An antibody Fv against a cyanobacterial addiction module antitoxin

The starting design was an antibody Fv that sat mainly on loops of its target, an addiction module antitoxin from Cyanobacteriota, with the third hypervariable loop of VH (CDR-H3) at the centre of the site. All structures and binding effects described here were inferred by computation, not observed in experiments.

Target sequence: MTDETPQIQILFSDEFKTRLRTLIKRYRSIRTDLKPLLDELQSGNLIGDQIPGTGYTVFKVRLKNSDIQKGKSGGYRVIYQLRGDTYILLVVIYSKSDQDDIPANQIRDIIDRT

Starting design: VH: QVQLQESGPGLVKPSETLSLTCTVSGFSVTRYSLHWVRQAPGKGLEWLGVITHHGKTNYNTPFTSRLTISVDTSKNQFSLKLSSVTAADTAVYYCAREFVYSFLHWGQGTLVTVSS VL: EIVLTQSPDFQSVTPKEKVTITCRASQSVGMALHWYQQKPDQSPKLLIKHANILQSGIPSRFSGSGSGTDFTLTINSLEAEDAATYYCQQSFSSPWTFGQGTKLEIK

Modelled complex:
């Protein structure tokens, strides 16, 4: 029988890593807040809303920020891409308090440089 | 190894409730979104609905008043109930597991005939 | 509801020829468009996911392209075993929907 669950591999862009390092300084619980997302993605559950206009399969998801005690609407946003059969690239993370949406062309530029 | 298997009565009388069970192995019903899809003889595929891994259900519009999808965690099964059936509900019924928003794993399908 | 319209409904094809099947969505589905093959008395089999990603174990003669509203499944050098009905399916918005199907037969 060849019906196995595919093994999802999660990759991180340089932009994501850089933003994460900055956010950790303000929000000590960010790694704990990210874990539910990583668990969902490893199970192939593509949570969030699709972002059109990038030319890639890209989603935006809201995460709570435990350090500000507000709902998910005041927390983090993560942009991720389904890259090939079993790869998911974490493209960018930001706090809603720091900025609104990231334009599709900027998302595409980050993906293309990875 | 991932497996899904539909089971239930192959014959249902008009106006009664069609009840099917999907028994799964190789994964927990609580970890994946699980779907029902049907196919009338000689016709195309029709999406019926989903129960998400968080327990939320979404049903295709024609079925919102008649369809119930539920899980039984203790038996590692999920179920379909379709009330008030007619001959138009005669079809092969498939259960399917969602992976990356597509249907990689399917059951073998079971034919249900609605007839007097 | 997003309606998917496939073309053609039916095609009789000579082995080793190139076959194209199209799927048009009534509104944009982004890249959330998938292709399945179904042979008689069998469950559907995933071929292509997210418009252009080939599923593991599927022969490389199958490919997909498109985004938004217009999508194509291509079979380069058709094999006899490719005689089947092909369906597109969108997962952009609920309710998820399938195209009406395209039946391929071998001449």

Residues are numbered sequentially along each chain, not by an antibody scheme. VH F99, V100 and Y101 covered a patch that included target P6, I8, G44, L46, F59 and L82. The target's N-terminal segment ran along the VH framework, while VH H53 and H54 hydrogen-bonded to target E40 on a helix. VL lay against target Q50, T57, L82 and G84, and VL K49 formed a salt bridge with target D85. Each variant was built on the best design so far, the incumbent, and compared with it.

The first variant changed H to D at VH position 53, in CDR-H2, where the histidine hydrogen-bonded to target E40 and rested against it and N45. Binding-wise, the variant was predicted to be essentially unchanged, and the starting design stayed. The aspartate put a negative charge near target E40 but gained a hydrogen bond to target N45, which may have offset the repulsion.

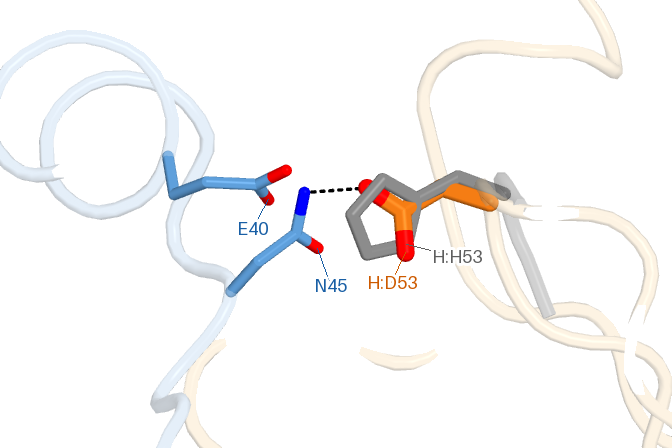
H to D at VH position 53 beside target E40 and N45, with the old side chain in gray, the new one in orange and target residues in blue. Each close-up shows one of several predicted models, with close polar atoms joined by dashes; some don't hold up in repeat predictions, and the text doesn't count them.

The next variant combined A to G at VL position 32 with L to I at VL position 54. The old residues only grazed target Q50 and D85, respectively. On the matter of this pair, computed binding was about the same, and neither substitution was kept. The new residues were just as peripheral, which probably explains the tolerance, although VH H105 stopped packing against target D3.

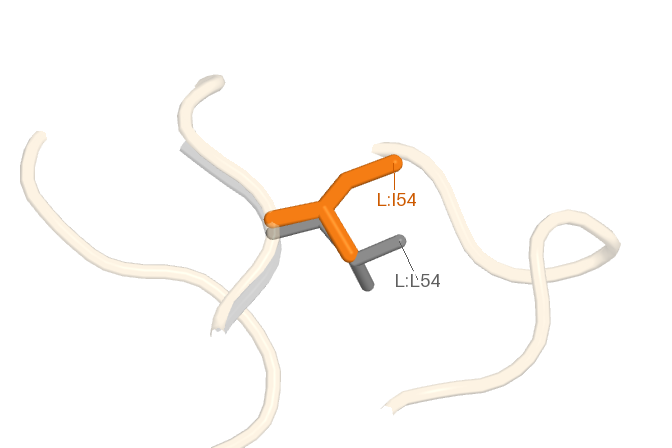
L to I at VL position 54, with no target residue near enough to be drawn.

F to I at VH position 99 came with A to Y at VL position 32. The phenylalanine nestled among target T5, P6, I8, S43 and G44, while the alanine lay at the fringe of target Q50. Under this variant, interaction with the target was predicted to be strongly disfavoured, and the incumbent stood. No reliable bound arrangement emerged. Isoleucine may have been unable to span the surface covered by the ring, or tyrosine may have crowded a small space.

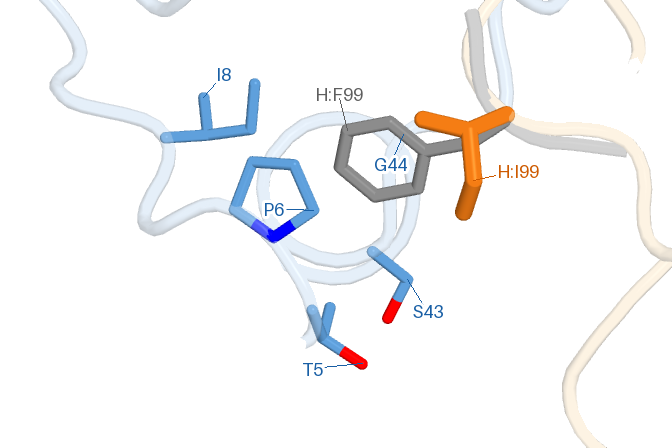
F to I at VH position 99, laid onto the incumbent's pose, with target T5, P6, I8, S43 and G44.

G to I at VL position 30 altered a CDR-L1 residue that scarcely reached target Q50. Per the model, binding moved upward, and this variant became the incumbent. The isoleucine packed against target Q50 and P52, and neighbouring VL M31 gained a backbone hydrogen bond to that glutamine. Packing was lost between VL I53 and target D85 and between VL F92 and target Q50. A nonpolar side chain suits a proline ring, and reaching surface that glycine had left uncovered seemed to outweigh the losses.

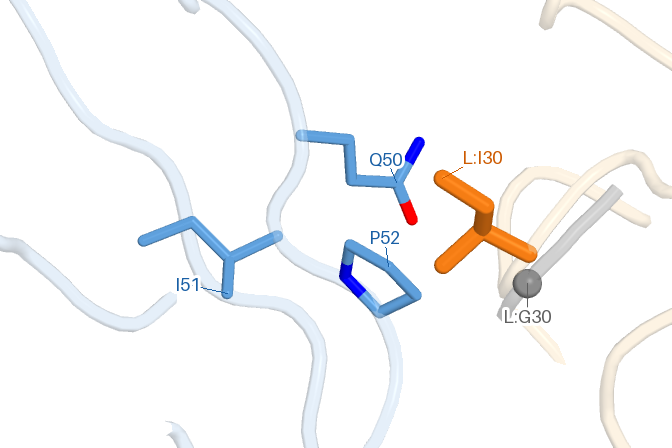
G to I at VL position 30, with target Q50, I51 and P52.

V to E at VH position 100 was paired with N to S at VL position 52. The valine made a main-chain hydrogen bond with target G44 and lay against target G44, L46 and L82, whereas the asparagine merely brushed target G55. Binding-wise, the variant was predicted to be severely impaired, and it was set aside. The complex could not be modelled with confidence. The likeliest cause was the cost of burying a carboxylate between leucines, though the serine was not tested alone.

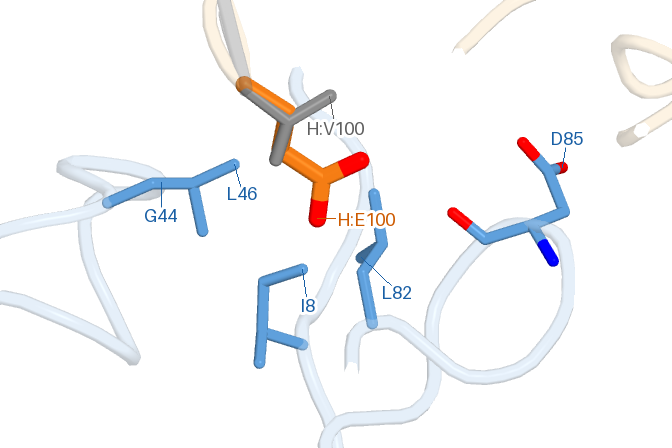
V to E at VH position 100, laid onto the incumbent's pose, with target I8, G44, L46, L82 and D85.

Another variant joined I to L at VL position 30 with F to Q at VL position 92, in CDR-L3. The isoleucine rested on target Q50 and P52, and the phenylalanine now only skimmed the former. With these substitutions, predicted binding suffered, and the incumbent remained. Leucine kept the isoleucine's partners and glutamine hydrogen-bonded to target Q50, but VH V2 lost its packing with target E4 and T5, as did VH F99 with target S43. The Fv may have shifted as a whole, at a cost that the new hydrogen bond did not repay.

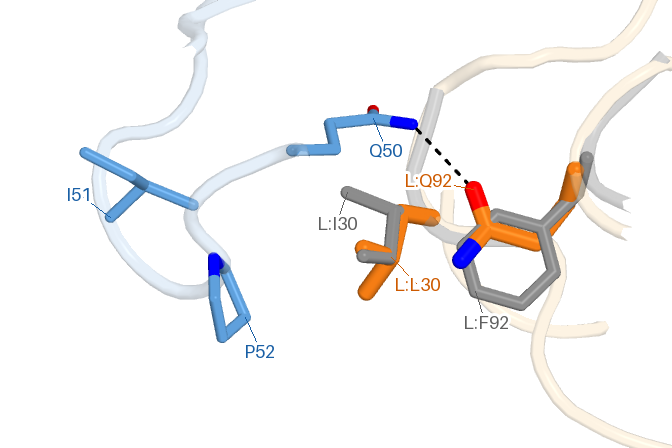
I to L at VL position 30 and F to Q at VL position 92, with target Q50, I51 and P52.

Y to L at VH position 32, in CDR-H1, was tried with V to I at VL position 29. In the incumbent, the tyrosine lightly touched target T5 and S43, and the valine was marginal to target Q50. Under this variant, interaction was expected to be heavily disfavoured, so neither substitution went forward. The model found no dependable placement for the Fv. Such faint contacts did not explain so large a loss; either residue may instead have supported the shape of its own loop.

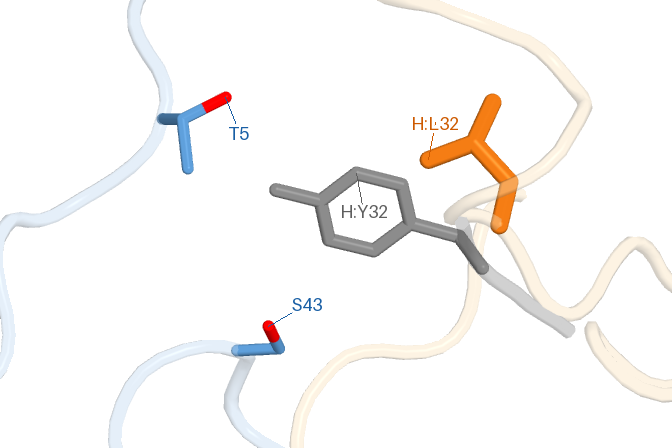
Y to L at VH position 32, laid onto the incumbent's pose, with target T5 and S43.

I to L at VL position 30 then returned, alongside A to L at VL position 32. The isoleucine covered target Q50 and P52, and the alanine hardly met target Q50. Per the model, binding moved sharply downward, and the incumbent was retained. The bound geometry was too uncertain to read. Since the earlier variant with leucine at VL position 30 had still docked, suspicion fell on bulk at VL position 32, where glycine had been tolerated and tyrosine had accompanied another steep fall.

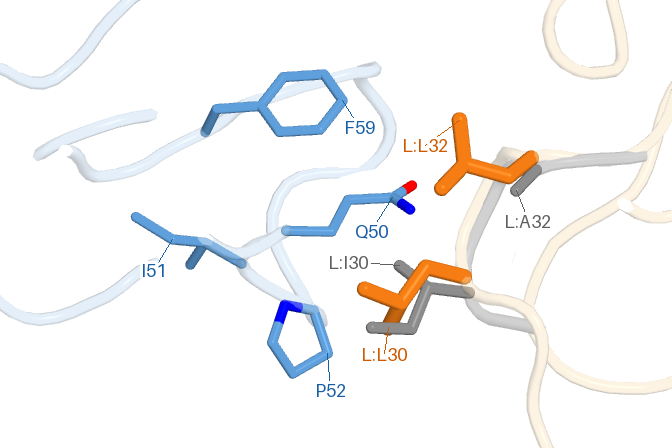
I to L at VL position 30 and A to L at VL position 32, laid onto the incumbent's pose, with target Q50, I51, P52 and F59.

L to N at VH position 104 was combined with N to V at VL position 52. The leucine, in CDR-H3, leaned on target P6, and the asparagine lay at the edge of target G55. Binding-wise, the variant was computed to be greatly impaired and was dropped, with no trustworthy complex to inspect. A polar amide would be a poor replacement for leucine against proline. However, both variants that replaced VL N52 fared badly, so a role for that asparagine could not be excluded.

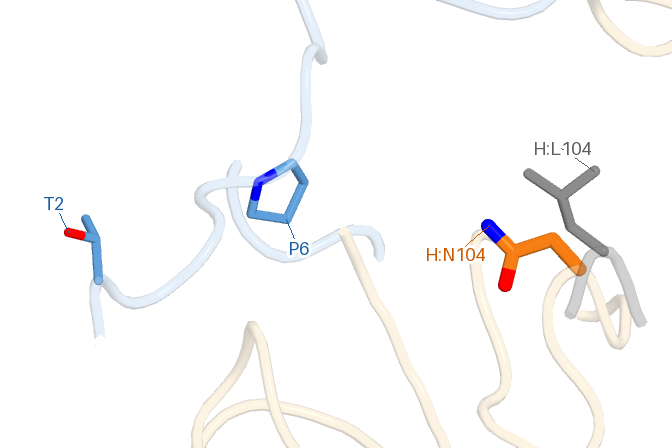
L to N at VH position 104, with target T2 and P6.

H to Y at VL position 50 enlarged a CDR-L2 ring that sat against target T57 and L82. On the matter of this substitution, modelled binding suffered, and the histidine stayed. Tyrosine kept those partners and also reached target L46 and F59. Meanwhile VH Y101 gave up target F59 and picked up target N45, and VH V100 lost its packing against target G44. The larger ring apparently competed with CDR-H3 for surface that was already well covered.

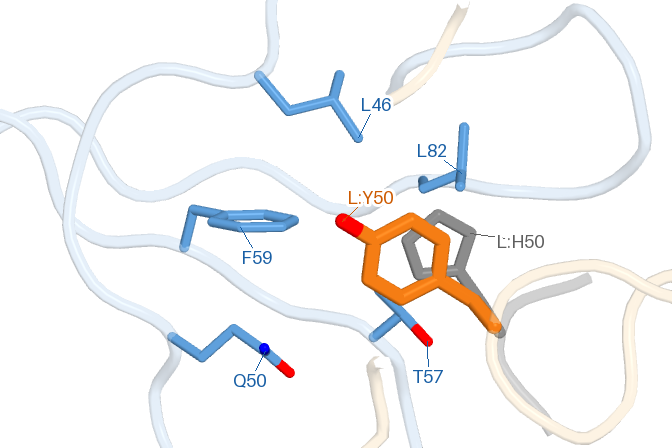
H to Y at VL position 50, with target L46, Q50, T57, F59 and L82.

I to H at VL position 30 replaced the side chain lying across target Q50 and P52. Under this variant, interaction was predicted to be disfavoured, and isoleucine was kept. Histidine held on to target P52 but no longer packed against target Q50, suggesting that a flat, polar ring fitted this spot less well than a branched hydrocarbon.

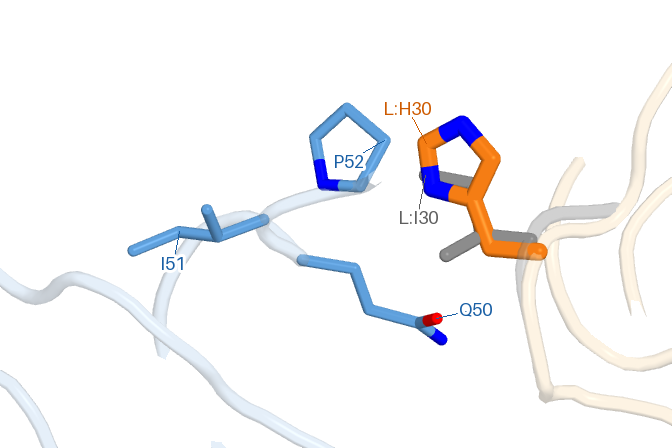
I to H at VL position 30, with target Q50, I51 and P52.

Y to H at VH position 32 came with R to L at VH position 97, at the base of CDR-H3. The tyrosine made glancing contact with target T5 and S43, and the arginine both hydrogen-bonded to and packed against target T5. Per the model, binding moved far upward, and the variant became the incumbent. Histidine packed against target T5 and S43 and hydrogen-bonded to target D3 and the backbone of S43, while leucine scarcely reached target T5. VH G26 gained a main-chain hydrogen bond with target E4, as the bonds from VH V2 to target D3 and from VH H105 to target E4 disappeared. The compact polar ring plausibly tied the target's N-terminal segment to its helix, and removing the arginine may have let that segment resettle. Neither substitution could be credited alone.

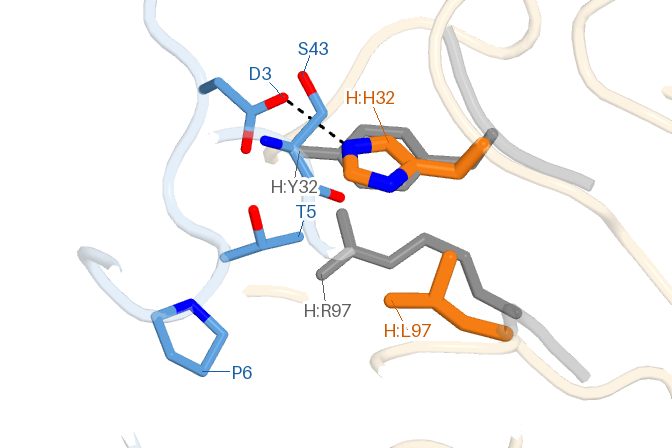
Y to H at VH position 32 and R to L at VH position 97, with target D3, T5, P6 and S43.

M to Y at VL position 31 was paired with Q to H at VL position 55. The methionine lay against target Y56 and made a backbone hydrogen bond to target Q50, and the glutamine just reached target D85. Binding-wise, the variant was predicted to be about level with the incumbent and was not adopted. Tyrosine preserved the methionine's contacts and added target G55, histidine remained peripheral, and VH F27 settled against target T5. A backbone bond needs no particular side chain, which may account for the tolerance.

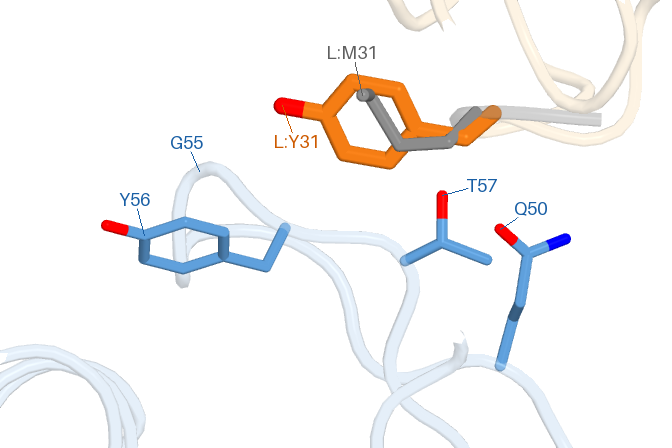
M to Y at VL position 31, with target Q50, G55, Y56 and T57.

R to K at VH position 31 was combined with Y to K at VH position 101. The arginine made a backbone hydrogen bond to target N45. The tyrosine rested on target L46 and F59 and hydrogen-bonded to the backbone of that leucine. On the matter of this pair, predicted binding improved, and both lysines entered the incumbent. VH K31 kept the backbone bond, and VH K101 kept the packing, presumably through its methylene chain, but lost the hydrogen bond. The contacts did not explain the gain, although added positive charge may have suited a site bordered by acidic residues.

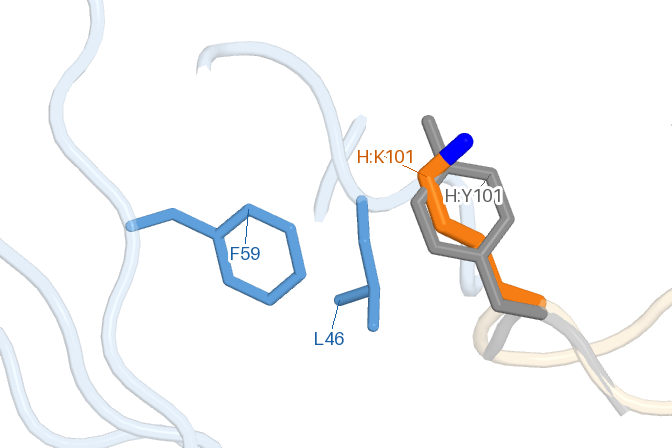
Y to K at VH position 101, with target L46 and F59.

L to I at VH position 104 moved the branch point of the side chain resting on target P6. Under this variant, interaction was expected to be largely unaffected, and leucine was retained. Isoleucine met the same proline, suggesting that nonpolar character mattered more here than exact shape.

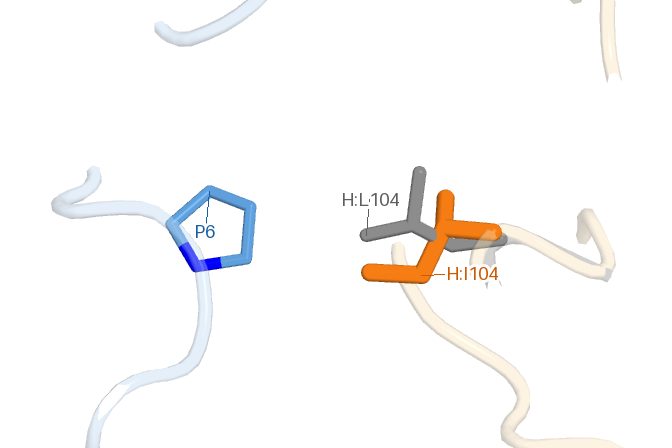
L to I at VH position 104, with target P6.

The best design overall carried G to I at VL position 30 and, in VH, R to K at position 31, Y to H at position 32, R to L at position 97 and Y to K at position 101. Its predicted binding was far better than that of the starting design, and its interface was modelled with confidence.

Final design: VH: QVQLQESGPGLVKPSETLSLTCTVSGFSVTKHSLHWVRQAPGKGLEWLGVITHHGKTNYNTPFTSRLTISVDTSKNQFSLKLSSVTAADTAVYYCALEFVKSFLHWGQGTLVTVSS VL: EIVLTQSPDFQSVTPKEKVTITCRASQSVIMALHWYQQKPDQSPKLLIKHANILQSGIPSRFSGSGSGTDFTLTINSLEAEDAATYYCQQSFSSPWTFGQGTKLEIK

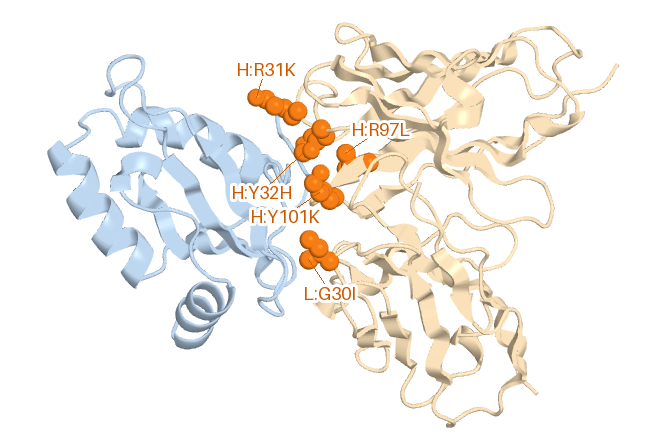
The whole final complex, with the target in pale blue, the binder in pale orange and side chains that differ from the start as orange spheres.

For this target, the predictions favoured a largely nonpolar CDR-H3 core: phenylalanine at VH position 99 over target P6 and I8, valine at VH position 100 against target L46 and L82, and leucine or isoleucine at VH position 104. At VH position 101, a side chain long enough to lie on target L46 and F59 served without being aromatic. Around that core they favoured histidine at VH position 32 together with leucine at VH position 97, and isoleucine at VL position 30 against target Q50 and P52. The bonds from VH H54 to target E40 and from VL K49 to target D85 were present at both start and finish but were never tested.

The predictions disfavoured tyrosine at VL position 50 and histidine in place of isoleucine at VL position 30. On the less certain evidence of paired substitutions, they also argued against removing the ring at VH position 32 or 99, placing charge or polarity at VH position 100 or 104, and adding bulk at VL position 32. Extra contacts alone did not ensure better predicted binding, least of all when they came at the expense of CDR-H3 packing.